The target is casein kinase II subunit alpha.

Target sequence: NSQRPKEYWDYEALDIEWGEQDGYEVLRKVGKGKYSEVFEGLRTGSEERCVIKILKPVRKKKIKREIKILQNLYGGPNIIKLLDVVRDDDSKTPSLIFEYVNNTDFRVLYPTLSDYDIRYYIFELLKALDFSHSRGIMHRDVKPHNIMIDHEKRQLRLIDWGLAEFYHPRMEYNVRVASRLVPQALEVGCH

Starting nanobody, numbered sequentially rather than by an antibody scheme: QVQLQESGGGLVQPGGSLRLSCAASGFTFSKRIMYWVRQAPEKGLEWVSTITRDGSLIYYKESVKGRFTVSRDNAKNTLYLQMNSLKPEDAAQYYCATLPPPYSIGSFDYRGQGTQVTVSS

Modelled complex:
Amino acid sequence: NSQRPKEYWDYEALDIEWGEQDGYEVLRKVGKGKYSEVFEGLRTGSEERCVIKILKPVRKKKIKREIKILQNLYGGPNIIKLLDVVRDDDSKTPSLIFEYVNNTDFRVLYPTLSDYDIRYYIFELLKALDFSHSRGIMHRDVKPHNIMIDHEKRQLRLIDWGLAEFYHPRMEYNVRVASRLVPQALEVGCH
Amino acid sequence: QVQLQESGGGLVQPGGSLRLSCAASGFTFSKRIMYWVRQAPEKGLEWVSTITRDGSLIYYKESVKGRFTVSRDNAKNTLYLQMNSLKPEDAAQYYCATLPPPYSIGSFDYRGQGTQVTVSS
């Protein structure tokens, strides 16, 4: 990141361009975490499905960091796409709008995967990590909960960049994170 | 003013059926996603079902799938809930609801007065 302009990694200076809050509607809750609640939703008008991540109160720096990272990685292979950022006018609660992935819970999906399927998805995950690494960004929370898979479409997305960081000694995180995932996935598929 | 009026509750035996209706006025019903929610004594509001504007997507709480059917008639501004194979745990005050866009699914601030469903042997 020292090889890029300051505005690339200086997320504290980010001016968020807020989209229209009433452009999105909630269908059902699909997840809950310490820092957010996640819903399946619709984009008003087009009726396209999306994922709405409603953020609990956090410091503006953490919200800006996640947004900046998602913007910098937009369009990367198997990186979840941030489509919009909106805010409730009364509470000022921010929400991130993501592309929809018809995910199957990993506890249900992983036991059904063939050896070929496991190698396919590990390769797809490595595409996302390699891209992120080449952009100077570490995900820092790679685990099955953060790997969305639509098995019918053979589509993988790496999600939840809320712990991700920019770094200046380049190249360090990718090797460690990738090596932790490979043995687990191979063991599930081999048996 | 958004107005929602539920009806069709009553007392039934386990295994029985009821059909709830919700008459809507004061807003463009056909442009709203609609919900059924329920509340048992000393419990919070519990989501039951969601139906989209044209009915193309319908979602149910797991414990009611296969027993309950939500439908809507946009020409009559009416939402329906057909409840079959009723169980004692289904006893509750039932409300139809619509949300302000898009962040209040847990609160359901726009709901009617409700209709009571009682299931007793």

All structures and changes in binding described here were predicted by computation, and none was measured.

The first step changed the binder's T to M at position 52, in CDR2, where threonine only grazed target L27 and L42. Predicted recognition of the target was far poorer than for the starting design, which remained the reference, the best design so far. The variant could not be placed reliably on the target. Methionine may be too long for this space.

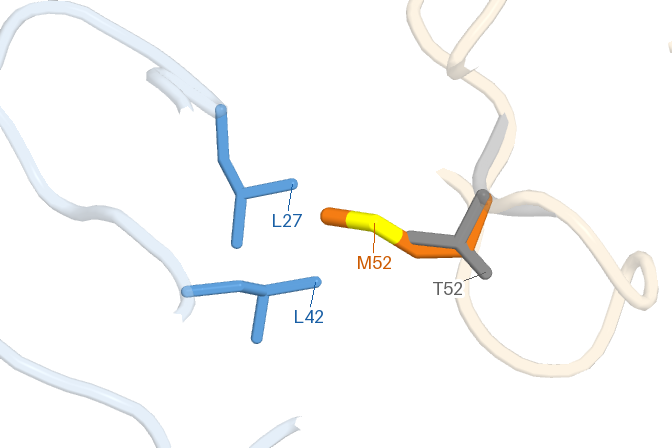
T to M at position 52, overlaid on the reference pose, with the old side chain gray, the new one orange and target L27 and L42 blue. Only one of the repeated predictions is pictured each time, with dashes for its possible hydrogen bonds; the text goes by what most predictions agree on, which may be fewer bonds.

Next came R to Y at position 53, a CDR2 arginine that formed salt bridges with target E25 and E47. Binding was expected to be about the same, and the reference stood. Tyrosine lay against target E25 and G45, hydrogen bonding to E25 and the G45 backbone, while binder S56 gained a hydrogen bond to target E47. These gains may have offset the lost salt bridges and a close approach of like charges, binder D54 and target E47.

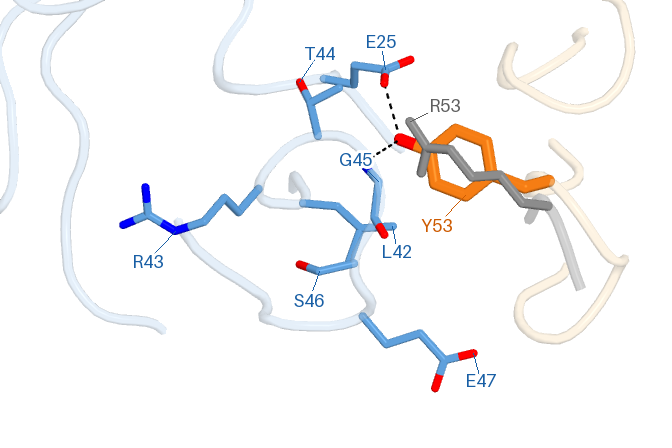
R to Y at position 53, with target E25, G45 and E47.

Binder Y59, also in CDR2, rested against target L27, R28 and E40 and hydrogen bonded to E40. With Y to D at position 59, the modelled binder engaged the target far less strongly, and no dependable pose emerged. Aspartate probably gave up the ring's packing while bringing a negative charge near target E40.

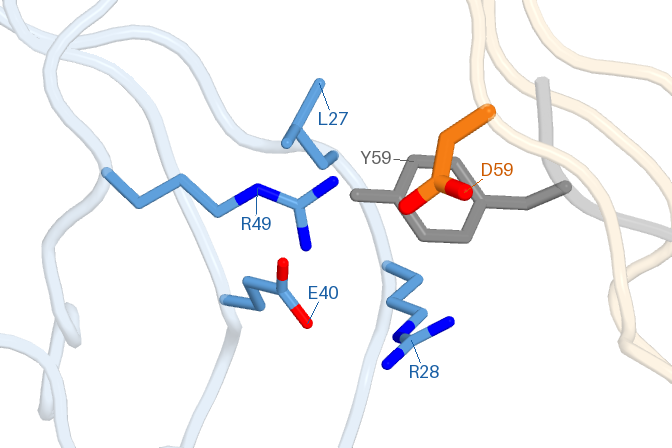
Y to D at position 59, with target L27, R28, E40 and R49.

The same tyrosine was then replaced with a positive residue, Y to R at position 59. The predicted grip loosened greatly, again without a trustworthy pose. Since both charges fared badly, the ring's shape and hydrogen bonding likely mattered more than any charge pairing with target E40.

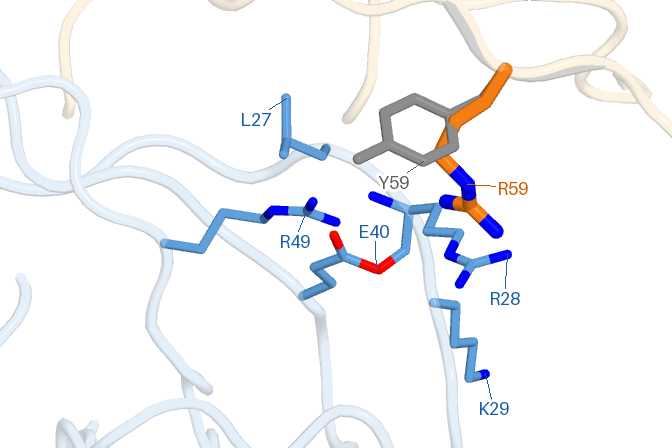
Y to R at position 59, overlaid on the reference pose beside target L27, R28, E40 and R49.

In CDR3, P to I at position 102 replaced a proline that touched target Q21, Y24 and E25. Predicted recognition improved, and this variant became the reference. Isoleucine kept target Y24 and E25 and reached the hydrophobic V26 and I52, while binder Y103 gained hydrogen bonds to the backbone of target T93 and S95. The branched side chain plausibly filled this patch of strands more completely.

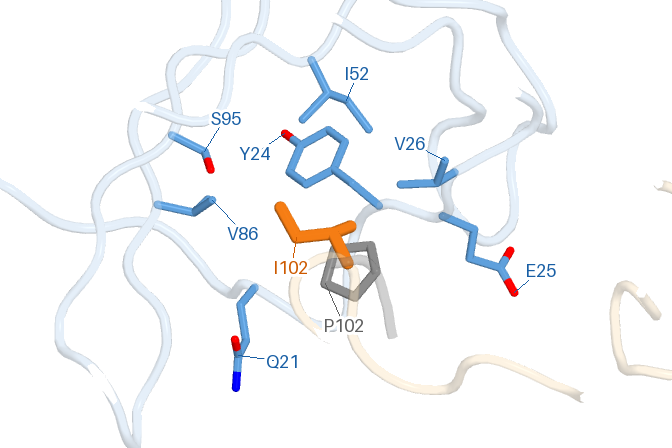
P to I at position 102, with target Q21, Y24, E25, V26 and I52.

Next door, Y to L at position 103 replaced a tyrosine that contacted target Q21, I54, R87 and D88 and hydrogen bonded to V86, T93 and S95. There was reason to expect little change in binding, and tyrosine stayed. Leucine touched only target D88, and binder I102 lost contact with target V26. The contacts do not explain why so much could be lost so cheaply.

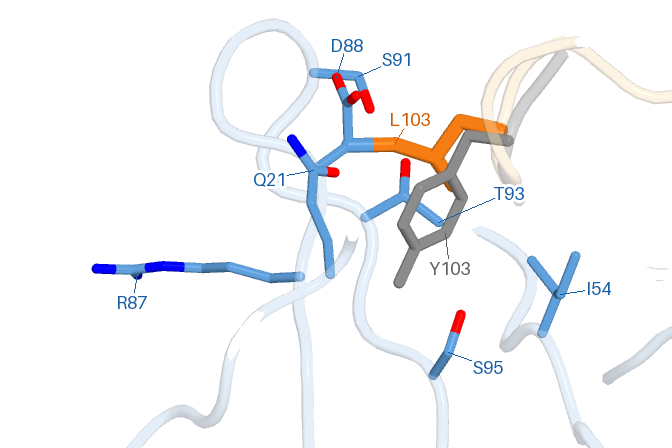
Y to L at position 103, with target Q21, I54, D88, T93 and S95.

Back in CDR2, binder T50 sat against target L27 and hydrogen bonded to its backbone. The variant with T to Y at position 50 was predicted to engage the target far less strongly than the reference. Its placement was uncertain, but a large ring probably could not fit where threonine had approached the backbone so closely.

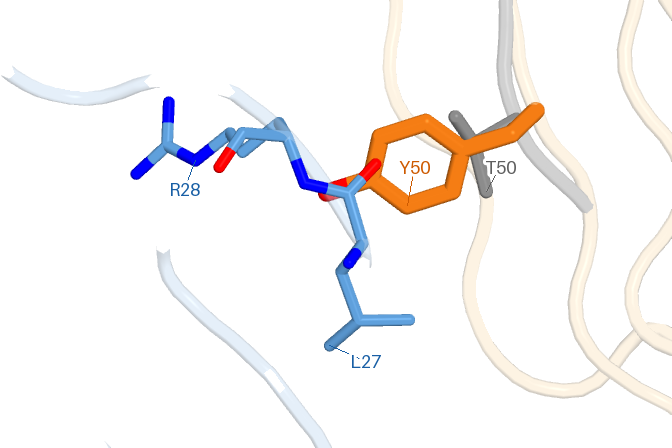
T to Y at position 50, overlaid on the reference pose beside target L27 and R28.

The following mutation, I to F at position 105, altered a CDR3 residue that leaned on target V26 and F39. The computed grip tightened greatly, and F105 joined I102 in the reference. Phenylalanine touched the same two residues, so the gain likely came from covering them better, perhaps helped by aromatic contact with target F39.

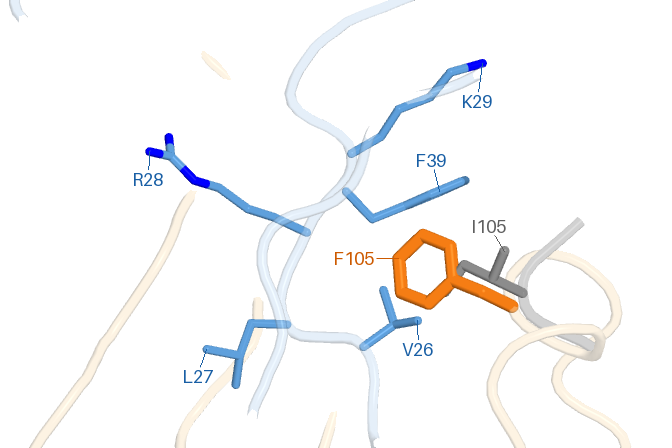
I to F at position 105, with target V26 and F39.

F to L at position 105 then exchanged that ring on target V26 and F39 for an aliphatic side chain. Predicted recognition was poorer, so phenylalanine was kept. Leucine still reached both partners, as isoleucine had. This suggests that being hydrophobic was only part of the requirement, and that the patch preferred a broad, flat ring.

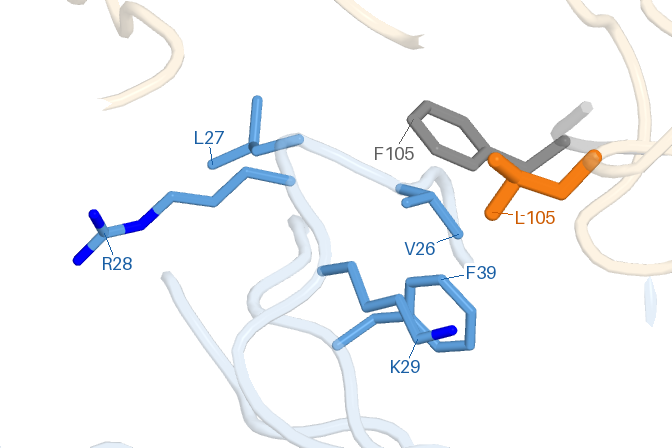
F to L at position 105, with target V26 and F39.

In CDR1, Y to V at position 35 replaced a tyrosine that hydrogen bonded to the backbone of target V26. Binding was expected to be much weaker. Valine made no lasting contact, binder W47 lost target R28, and binder T50 lost its hold on target L27. Tyrosine apparently both reached the target backbone and helped keep its neighbours seated.

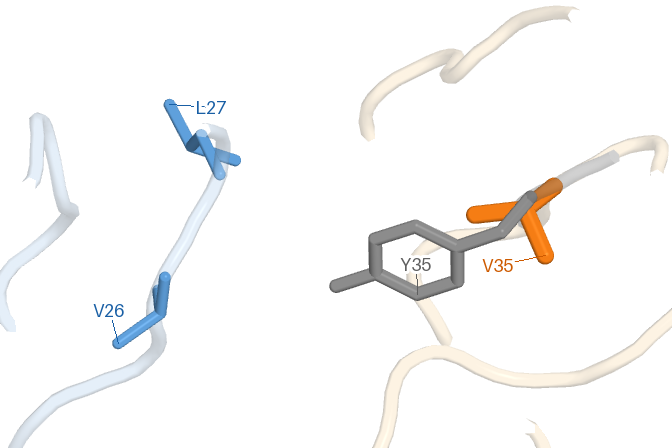
Y to V at position 35, with target V26 and L27.

Nearby, binder I33 lay against target E25. With I to N at position 33, the modelled binder engaged the target far less strongly. Yet asparagine formed a hydrogen bond to E25, and binder F105 picked up target R28. One new hydrogen bond may not have repaid the lost nonpolar packing and the cost of taking an amide out of water.

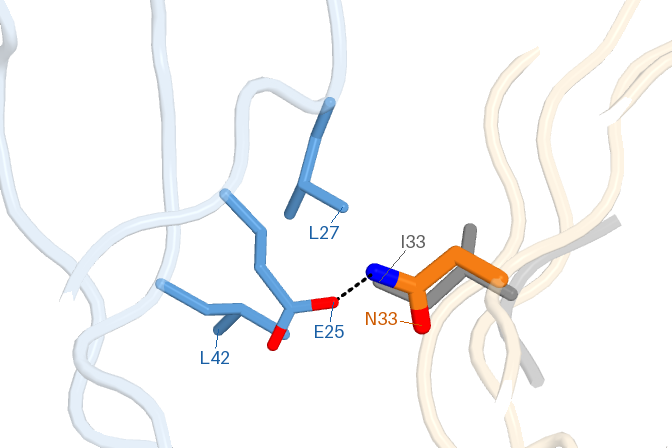
I to N at position 33, with target E25, L27 and L42.

R to K at position 53 revisited the arginine paired with target E25 and E47. The predicted grip stayed about as it was, and the reference kept arginine. Lysine made both salt bridges, so either positive side chain seemed to suit this acidic pair.

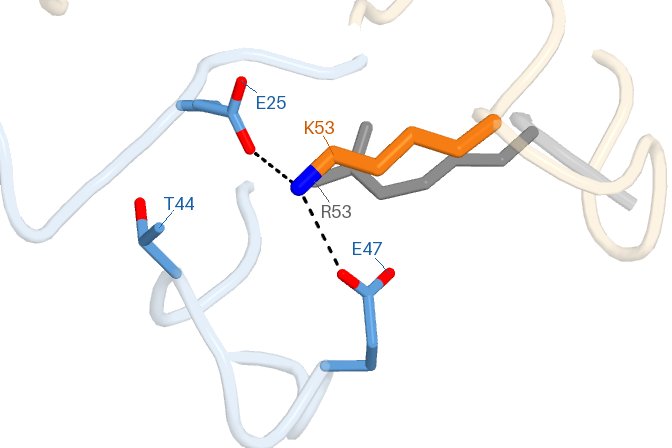
R to K at position 53, with target E25, T44 and E47.

Another step tried T to W at position 50, replacing the threonine bonded to the backbone of target L27. Computed recognition was far poorer, and no reliable arrangement of the complex was found. As with tyrosine, crowding and the loss of that hydrogen bond were likely causes.

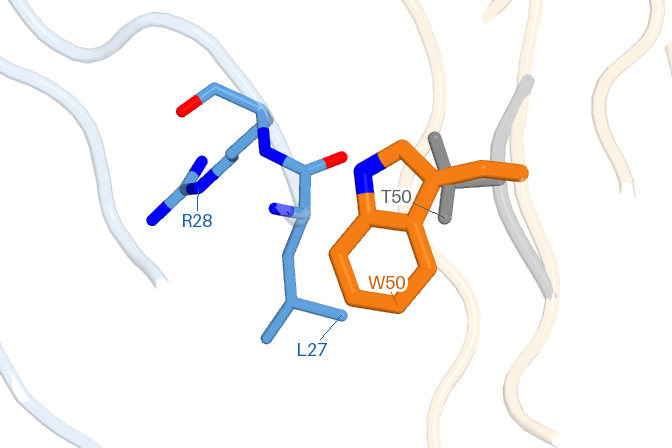
T to W at position 50, overlaid on the reference pose beside target L27 and R28.

In the current reference, binder Y59 touched target L27, R28 and E40 and hydrogen bonded to both E40 and R49. There was reason to expect that Y to N at position 59 weakened binding. Asparagine retained only the contact with target R28. Like the charged replacements, it apparently could not supply tyrosine's combination of flat surface and far-reaching hydroxyl.

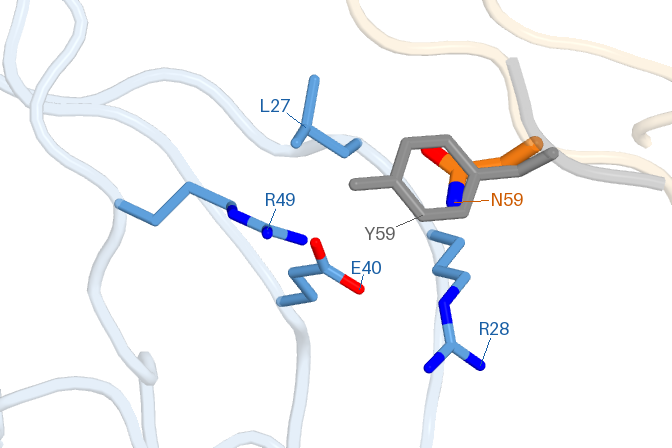
Y to N at position 59, with target L27, R28, E40 and R49.

P to S at position 101 changed a CDR3 proline that by now had no consistent contact with the target. The variant was predicted to engage the target more strongly and became the reference. Serine merely brushed target Q21, but binder I102 gained target I54 and binder F105 gained target R28, while binder Y103 lost its bond to the target S95 backbone. The benefit may have been indirect, with the loop settling better once freed of proline's rigidity.

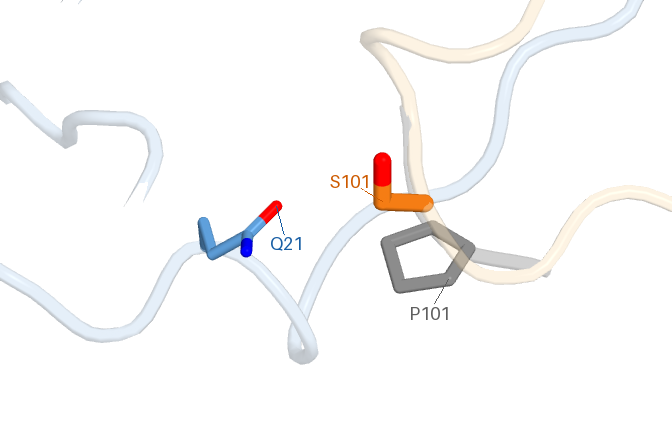
P to S at position 101, with target Q21.

T to Q at position 50 put a longer polar side chain in place of the threonine against target L27. The modelled grip loosened greatly, leaving no credible pose. Glutamine can hydrogen bond, but like the two aromatic residues it was probably too large for the site.

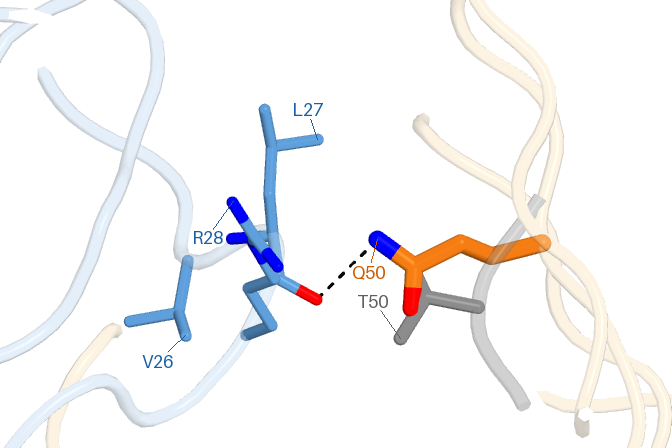
T to Q at position 50, with target V26, L27 and R28.

The best design overall carried P to S at position 101, P to I at position 102 and I to F at position 105. It was predicted to bind far better than the start, with a confidently modelled interface.

Final sequence: QVQLQESGGGLVQPGGSLRLSCAASGFTFSKRIMYWVRQAPEKGLEWVSTITRDGSLIYYKESVKGRFTVSRDNAKNTLYLQMNSLKPEDAAQYYCATLPSIYSFGSFDYRGQGTQVTVSS

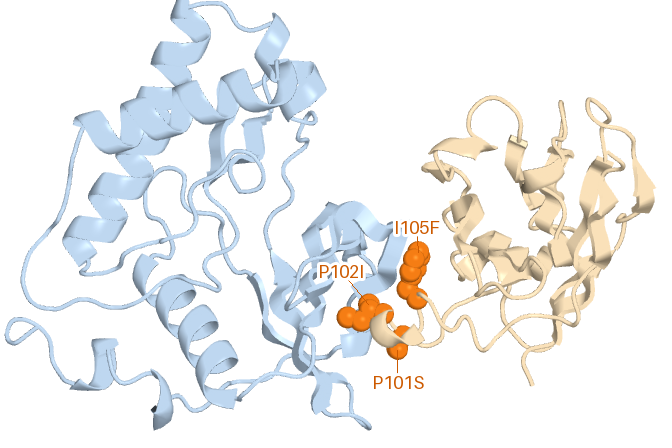
The final complex, with the target pale blue, the binder pale orange and side chains that differ from the start as orange spheres.

The predictions favor a binder that fits closely along the target strand from E25 to R28. On the binder, that means nonpolar I33 against target E25, Y35 and a small T50 hydrogen bonding to the strand's backbone, and Y59 covering target L27 and R28 while bonding to E40 and R49. In CDR3, they favor a branched hydrophobic residue at 102, an aromatic ring at 105 against target V26 and F39, and serine over proline at 101.

Binder positions 53 and 103 were more forgiving, accepting lysine or tyrosine at the former and leucine at the latter. The predictions argue against larger side chains at 50, methionine at 52, a small polar residue at 33, and giving up the rings at 35, 59 or 105.